Changes to an antibody Fv directed at a phage protein from Bacillaceae

Target, a Bacillaceae phage protein: MNEIFTDYGIAIHEKDGRYFYTTDSGWFVSRDVTFEITKAEAEKAQLNAQEAYIILMKYERLGKYKF

Starting Fv (chains H: and L:, each numbered sequentially): VH: EVQLVESGGGLVQPGGSLRLSCAASGFLIIFGAIHWVRQAPGKGLEWLGEINLVRGKTDYADSVKGRFTISADTSKNTAYLQMNSLRAEDTAVYYCAREQRVSGGGFKLYWGQGTLVTVSS VL: DIQMTQSPSSLSASVGDRVTITCRASQDISDDLAWYQQKPGKAPKLLIYSASTLQSGVPSRFSGSGSGTDFTLTISSLQPEDFATYYCQQYYSKPYTFGQGTKVEIK

Predicted structure:
Amino acid sequence: MNEIFTDYGIAIHEKDGRYFYTTDSGWFVSRDVTFEITKAEAEKAQLNAQEAYIILMKYERLGKYKF
Amino acid sequence: EVQLVESGGGLVQPGGSLRLSCAASGFLIIFGAIHWVRQAPGKGLEWLGEINLVRGKTDYADSVKGRFTISADTSKNTAYLQMNSLRAEDTAVYYCAREQRVSGGGFKLYWGQGTLVTVSS
Amino acid sequence: DIQMTQSPSSLSASVGDRVTITCRASQDISDDLAWYQQKPGKAPKLLIYSASTLQSGVPSRFSGSGSGTDFTLTISSLQPEDFATYYCQQYYSKPYTFGQGTKVEIK
């Protein structure tokens, strides 16, 4: 996987045209959670922290990840 | 630049209350957890608890559960430690800490400078 | 709660010595162990996480090893600036607990 963005506590990776959003919810990296997002969402998440947060909350509501 | 600044420490009598603040800059606290850690004079480190705003959860060490409350105000980008029913053994320097993911798959752990709470008659 | 026991509680060593500090967990914590250095009046500084991964900017004379319950911090050639108290910490399960500390004094 290629890390294409890391800021404000999230990371975005790309592999073969697919995009993955990683958030850290623990002490050190031991509790990272990763889920797939769309290319458009990956672009929006890179704009600023607020857009990244909106995407995170969308996927939490959809049940795509659990802490 | 990522910074954490604790404030609100001071002298308080046993049974009293005090609220500490952890003001964050250089990141948004909504993207993870803020931890509280204390160190009594001449003693080791003790993790007290955390607020995780992504998960909407707080967790506490047994030593402070029921007496201390961790909260946050996202509009001020600040976490708080409300300390009630204070005892002499709560005398310590109080730190807040945050793990921040950095590029290349790494992270940094940031600490505030600490704020002293003295519980004495 | 997971208890973390450090050994020794203190030690004296000369500049250039190899220093070894051990940390034992009361149960298996995998490799979820960190080592910190703390000097008087300062916040702790992270040295090592995941038992053996050196934090960026930490001198290579520091190293960590172990997994499960038994862990070691090694300073291969002690320097004058290494006077400090060293703490291990497990972050396998809450509450995240620290060892009692090891004070390193230069003789």

All structures and binding effects described here are computed predictions, not measurements.

1. H:F31I + H:Q100V alters CDR-H1 and CDR-H3 of the starting design, which cannot be placed reliably on the target, so the old contacts are unknown. In silico, affinity is on par with the parent. Neither new residue has a dependable position, and the parent stays.

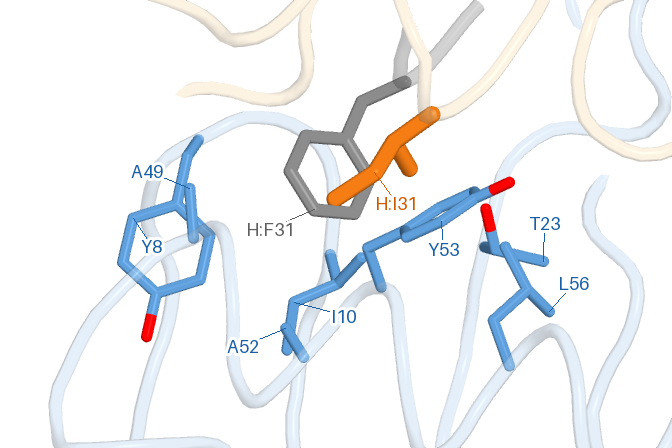
H:F31I near target Y8, I10 and Y53, with the old side chain gray, the new one orange and target residues blue. Dashes in these pictures mark polar contacts in a single prediction; only those that persist from model to model count as bonds in the text.

2. H:V54P replaces a CDR-H2 valine whose partners are likewise undefined. The candidate is probably indistinguishable from the parent in predicted binding. Proline restricts the backbone, but the binding mode remains uncertain and the change is dropped.

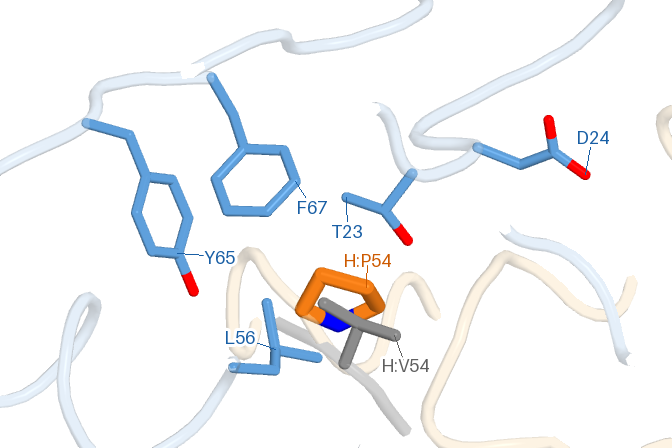
H:V54P with target T23, D24, L56 and F67.

3. L:Y96R exchanges a CDR-L3 aromatic, with no established contacts, for a positive charge. In computed binding it roughly matches the parent. The arginine cannot be placed either, and it is not kept.

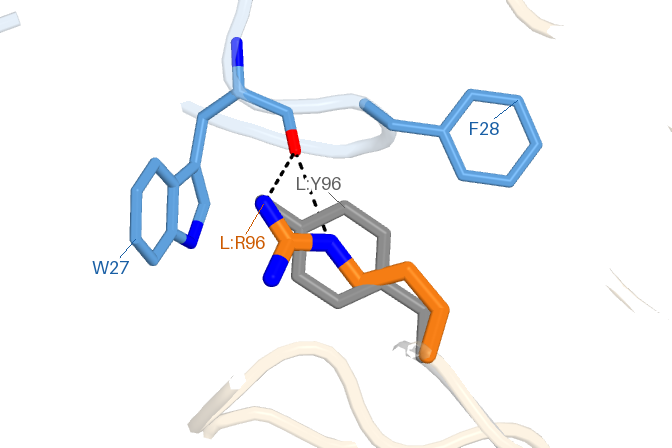
L:Y96R with target W27 and F28, the old binder overlaid on the new pose.

4. H:L109I moves the side-chain branch of a CDR-H3 residue with unknown neighbours on the target. This form is predicted to grip about as tightly as the parent. The complex is still unresolved, and the leucine stays.

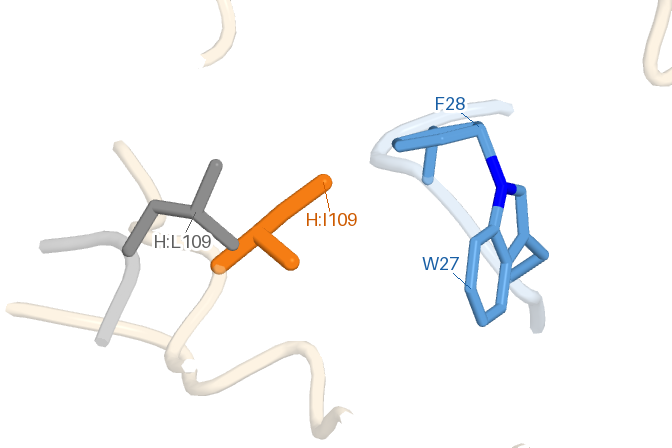
H:L109I with target W27 and F28.

5. H:V54A shortens the CDR-H2 valine, still without assigned contacts. Predicted binding holds steady. The alanine rests against target F67, but this brings no evident advantage and is not carried forward.

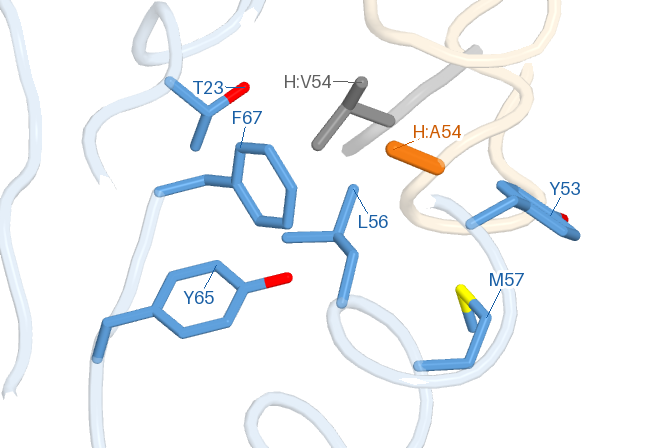
H:V54A with target Y53, L56 and F67.

6. H:E99H replaces an acidic CDR-H3 residue that has no reliable position on the target. The change is predicted to benefit binding and gives the new parent. The histidine lies against target V29 and S30 and hydrogen-bonds to the S30 backbone. This target loop also carries D24 and D32, so removing a negative charge plausibly helps the Fv settle there.

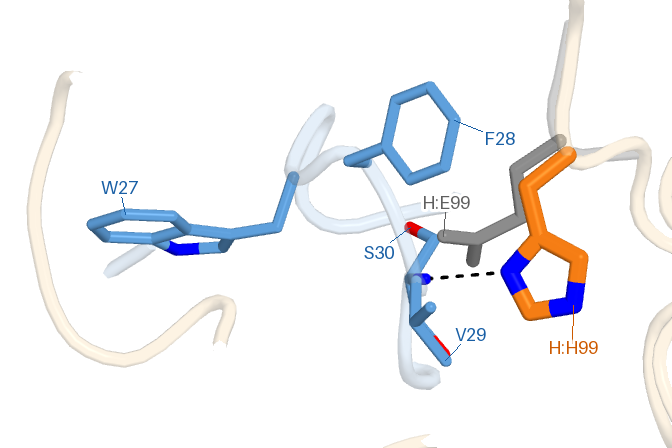
H:E99H with target W27, F28, V29 and S30, the old binder overlaid on the new pose.

7. H:V54P is applied to this parent, in which the valine touches L56 and E60 of a target helix. In silico, affinity is about level with the parent. Proline keeps the L56 contact and gives up E60, apparently at little cost or gain. It is not retained.

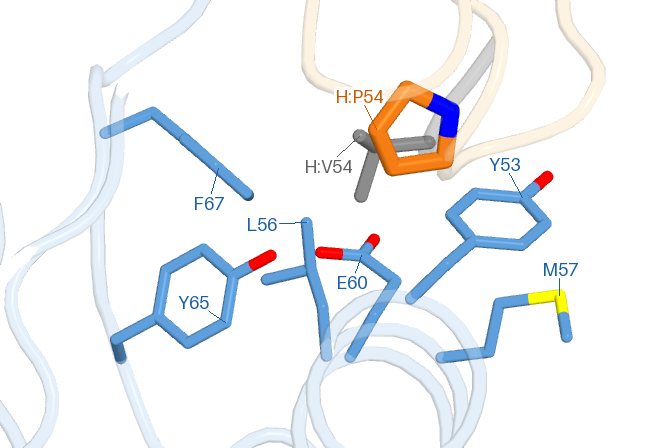
H:V54P with target L56, M57 and E60.

8. H:R101I + L:P95L alters both CDR3 loops. The arginine contacts target G9 and T22 and forms a salt bridge with D32, while the proline has no lasting target contact. The candidate is predicted to be far tighter and becomes the parent. H:I101 meets G9, T22, T23 and D32, and L:L95 stays off the target. H:H99 trades its S30 bond for bonds to the backbone of W27 and F28, and H:F107 leaves D24 and R31. A compact hydrophobe may fit this patch better than a long charged chain, although neither change is tested alone.

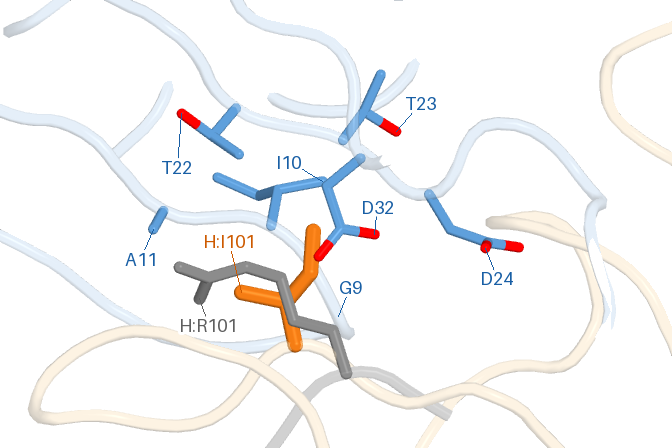
H:R101I with target G9, T22, T23 and D32.

9. L:Y91K replaces a CDR-L3 tyrosine that lies against target V29 and S30 and bonds through its backbone to R31. In computed binding it underperforms the parent and is discarded. Lysine touches V29 and bonds to its backbone, but the S30 and R31 contacts go, and H:V37 and H:W47 lose target F28. The broad ring probably supports the target loop better than a flexible chain, whose charge may also be unwelcome near R31.

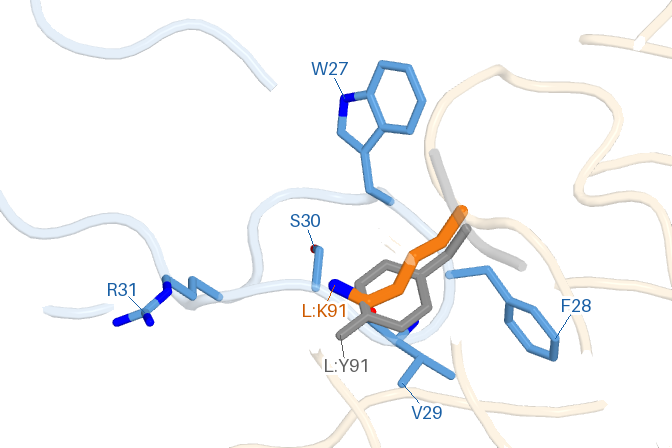
L:Y91K with target V29, S30 and R31.

10. H:V54P is made in the current parent, where the valine again touches target L56 and E60. This form is predicted to grip more tightly and becomes the parent. Proline contacts only L56. Elsewhere, the H:A33 backbone gains a hydrogen bond to target D24, while the salt bridge from H:R98 to D24 and the contact of H:W47 with F28 disappear. The local contacts match those of candidate 7 and do not explain the different outcome. A stiffer CDR-H2 may help only once the neighbouring interface is in place.

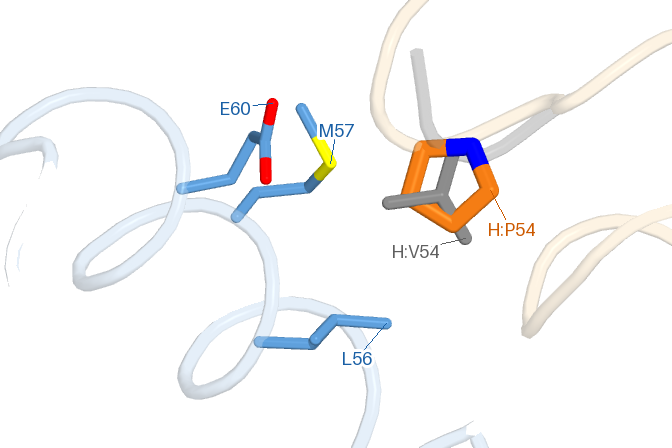
H:V54P with target L56, M57 and E60.

11. H:I30P replaces a CDR-H1 isoleucine resting on Y53 of the target helix. Predicted binding deteriorates, and the parent stays. Proline still reaches Y53, but H:H35 loses its hydrogen bond to the target G26 backbone. The constrained residue may reshape CDR-H1 or cover the aromatic ring less well.

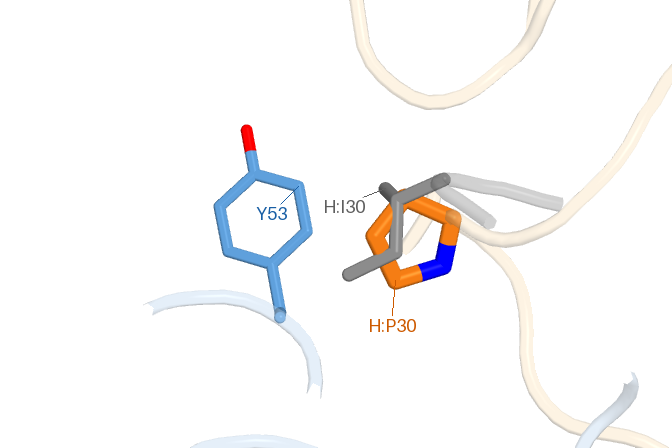
H:I30P with target Y53.

12. H:N52G removes a CDR-H2 side chain that only grazes target S25 and G26. The change is predicted to be strongly detrimental and is rejected. Glycine makes marginal contact with target F67, and the bond from H:H35 to G26 is lost, despite new contacts with Y8, F28 and Y53 elsewhere. The asparagine's own contacts hardly account for so large an effect, so it may serve to hold its loop in shape.

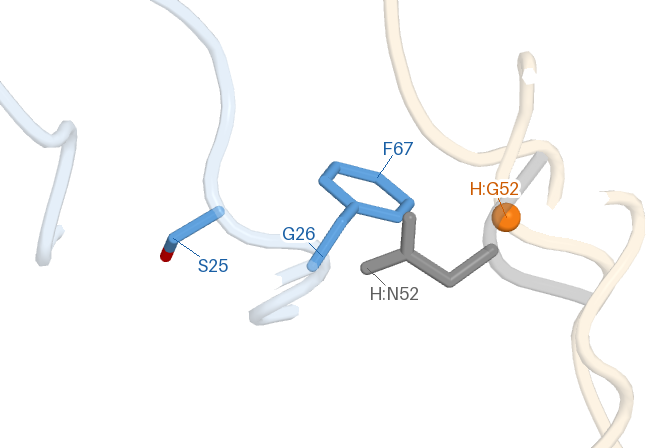
H:N52G with target S25, G26 and F67.

13. H:H99E restores the starting residue. The histidine contacts target D24, V29 and S30 and hydrogen-bonds to D32 and to the backbone of W27 and F28. In silico, affinity declines sharply, so histidine stays. Glutamate makes none of these bonds and sits close to the like charges of D24 and D32. Repulsion and lost hydrogen bonding are the likely causes, in agreement with candidate 6.

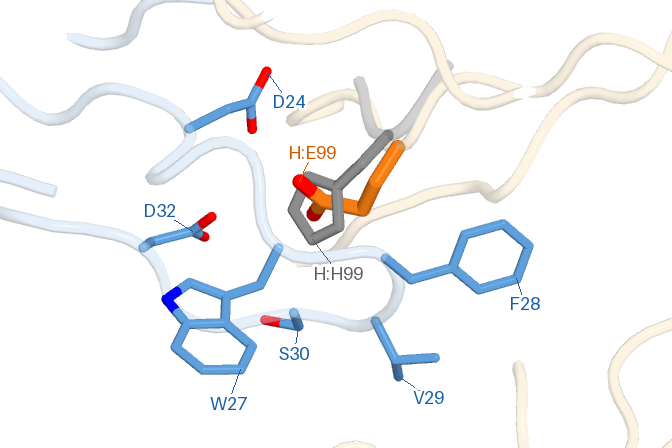
H:H99E with target D24, W27, F28 and D32.

14. H:N52K puts a long, basic side chain where asparagine skims target S25 and G26. The candidate is probably looser than the parent, as modelled, and is dropped. Lysine bonds to the S25 backbone and touches G26 and F67, while H:P54 shifts from target L56 to Y53. Added contact is evidently not enough. Together with the glycine result, this suggests that asparagine's size and shape suit the arrangement of CDR-H2.

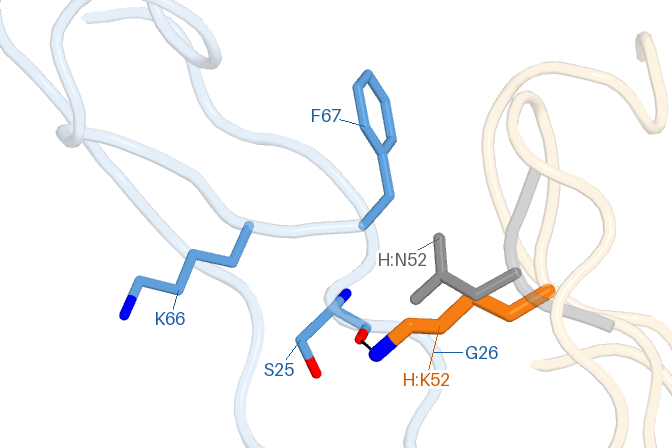
H:N52K with target S25, G26 and F67.

15. H:I30P + H:N52G replaces both the isoleucine on target Y53 and the asparagine beside S25 and G26. In computed binding it underperforms the parent and is not kept. Proline now has no persistent target contact, glycine just brushes F67, and H:H35 again loses G26. The decline is smaller than with H:N52G alone, so the penalties do not add, perhaps because both disturb the same interaction.

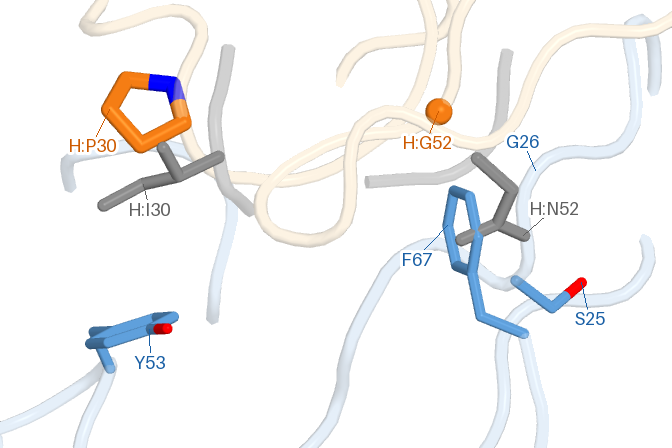
H:I30P + H:N52G with target S25, G26, Y53 and F67.

16. H:F107T replaces a CDR-H3 ring that covers target V29 and S30. This form is predicted to grip far less tightly and is rejected. Threonine scarcely reaches target D32. H:H99 switches from the W27 and F28 backbone to D24 and the S30 backbone, and H:A33 loses its D24 bond. The phenylalanine probably supplies nonpolar surface and also braces the target loop against the histidine.

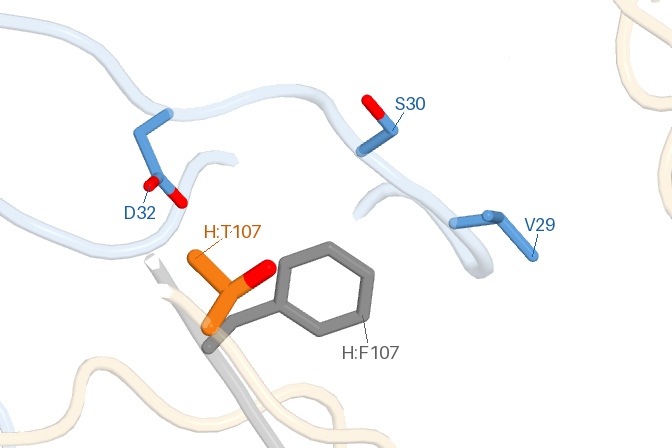
H:F107T with target V29, S30 and D32.

17. H:I30Q + H:R55Y replaces the isoleucine on target Y53 and a CDR-H2 arginine that forms a salt bridge with E60. Predicted binding deteriorates, and neither change is kept. Glutamine still touches Y53 and tyrosine meets E60 and F67, but the salt bridge is gone, as is the bond from H:H35 to G26. Either the lost charge pair or the more polar residue on Y53 could be responsible.

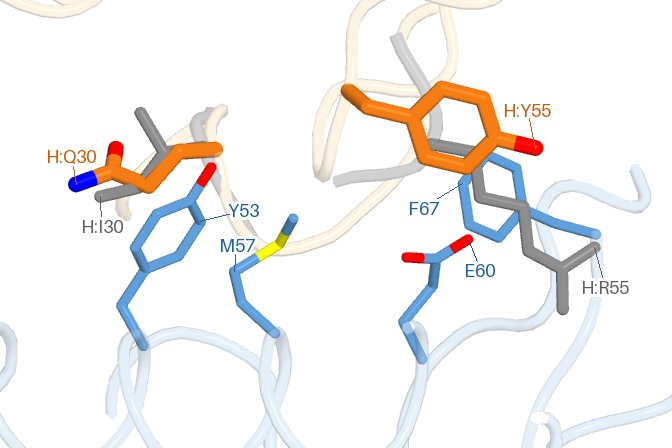
H:I30Q + H:R55Y with target Y53, E60 and F67, the old binder overlaid on the new pose.

18. H:I101S shrinks the CDR-H3 isoleucine that contacts target G9, I10, T22, T23 and D32. The change is predicted to be strongly detrimental and is discarded. Serine hydrogen-bonds to D32 and, through its backbone, to D24, but the packing is lost, and H:H99 lets go of D32 and the W27 and F28 backbone. Both arginine and serine offer D32 a polar partner, yet the isoleucine designs fare better, suggesting that nonpolar fit matters more here.

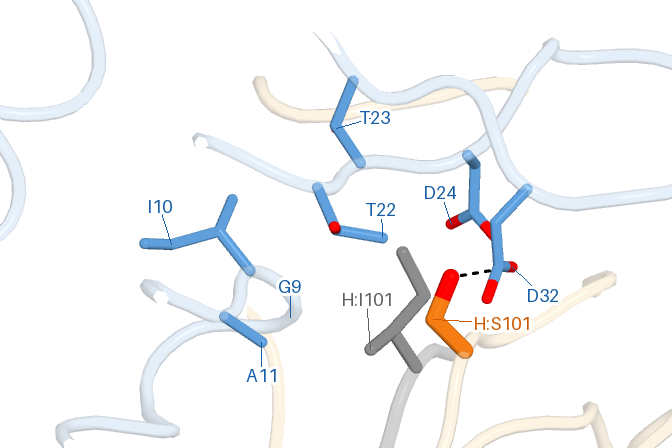
H:I101S with target G9, I10, T22, D24 and D32.

The best design overall is candidate 10, carrying H:V54P + H:E99H + H:R101I + L:P95L. It has a confidently modelled interface and is predicted to bind far better than the start.

Final Fv: VH: EVQLVESGGGLVQPGGSLRLSCAASGFLIIFGAIHWVRQAPGKGLEWLGEINLPRGKTDYADSVKGRFTISADTSKNTAYLQMNSLRAEDTAVYYCARHQIVSGGGFKLYWGQGTLVTVSS VL: DIQMTQSPSSLSASVGDRVTITCRASQDISDDLAWYQQKPGKAPKLLIYSASTLQSGVPSRFSGSGSGTDFTLTISSLQPEDFATYYCQQYYSKLYTFGQGTKVEIK

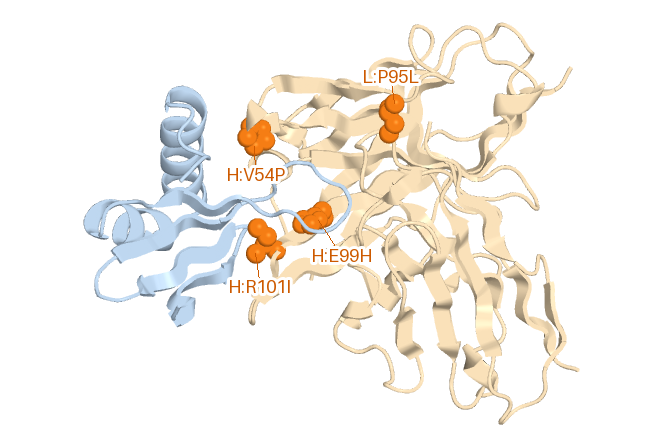
The final complex, with the target pale blue, the binder pale orange and side chains that differ from the start as orange spheres.

The predictions favor a binder that holds the target loop from D24 to D32. They call for histidine at H:99 to bond with its backbone, a branched hydrophobe at H:101 against the adjoining target I10, T22 and T23, and aromatic rings at H:107 and L:91 over target V29 and S30. Target F28 nestles among H:H35, H:V37, H:A97, H:L109, H:W111 and L:Y96, while L:D32 pairs with target R31 and H:S103 bonds to target E3, although the worth of these contacts is not isolated.

Along the target helix, the modelled interface uses nonpolar H:I30 and H:F31 on Y53, H:P54 on L56 and a positive H:R55 opposite E60. The predictions also favor keeping H:N52, despite its slight contact. They disfavor an acid at H:99, small polar residues at H:101 or H:107, lysine at L:91, glycine or lysine at H:52, and proline at H:30.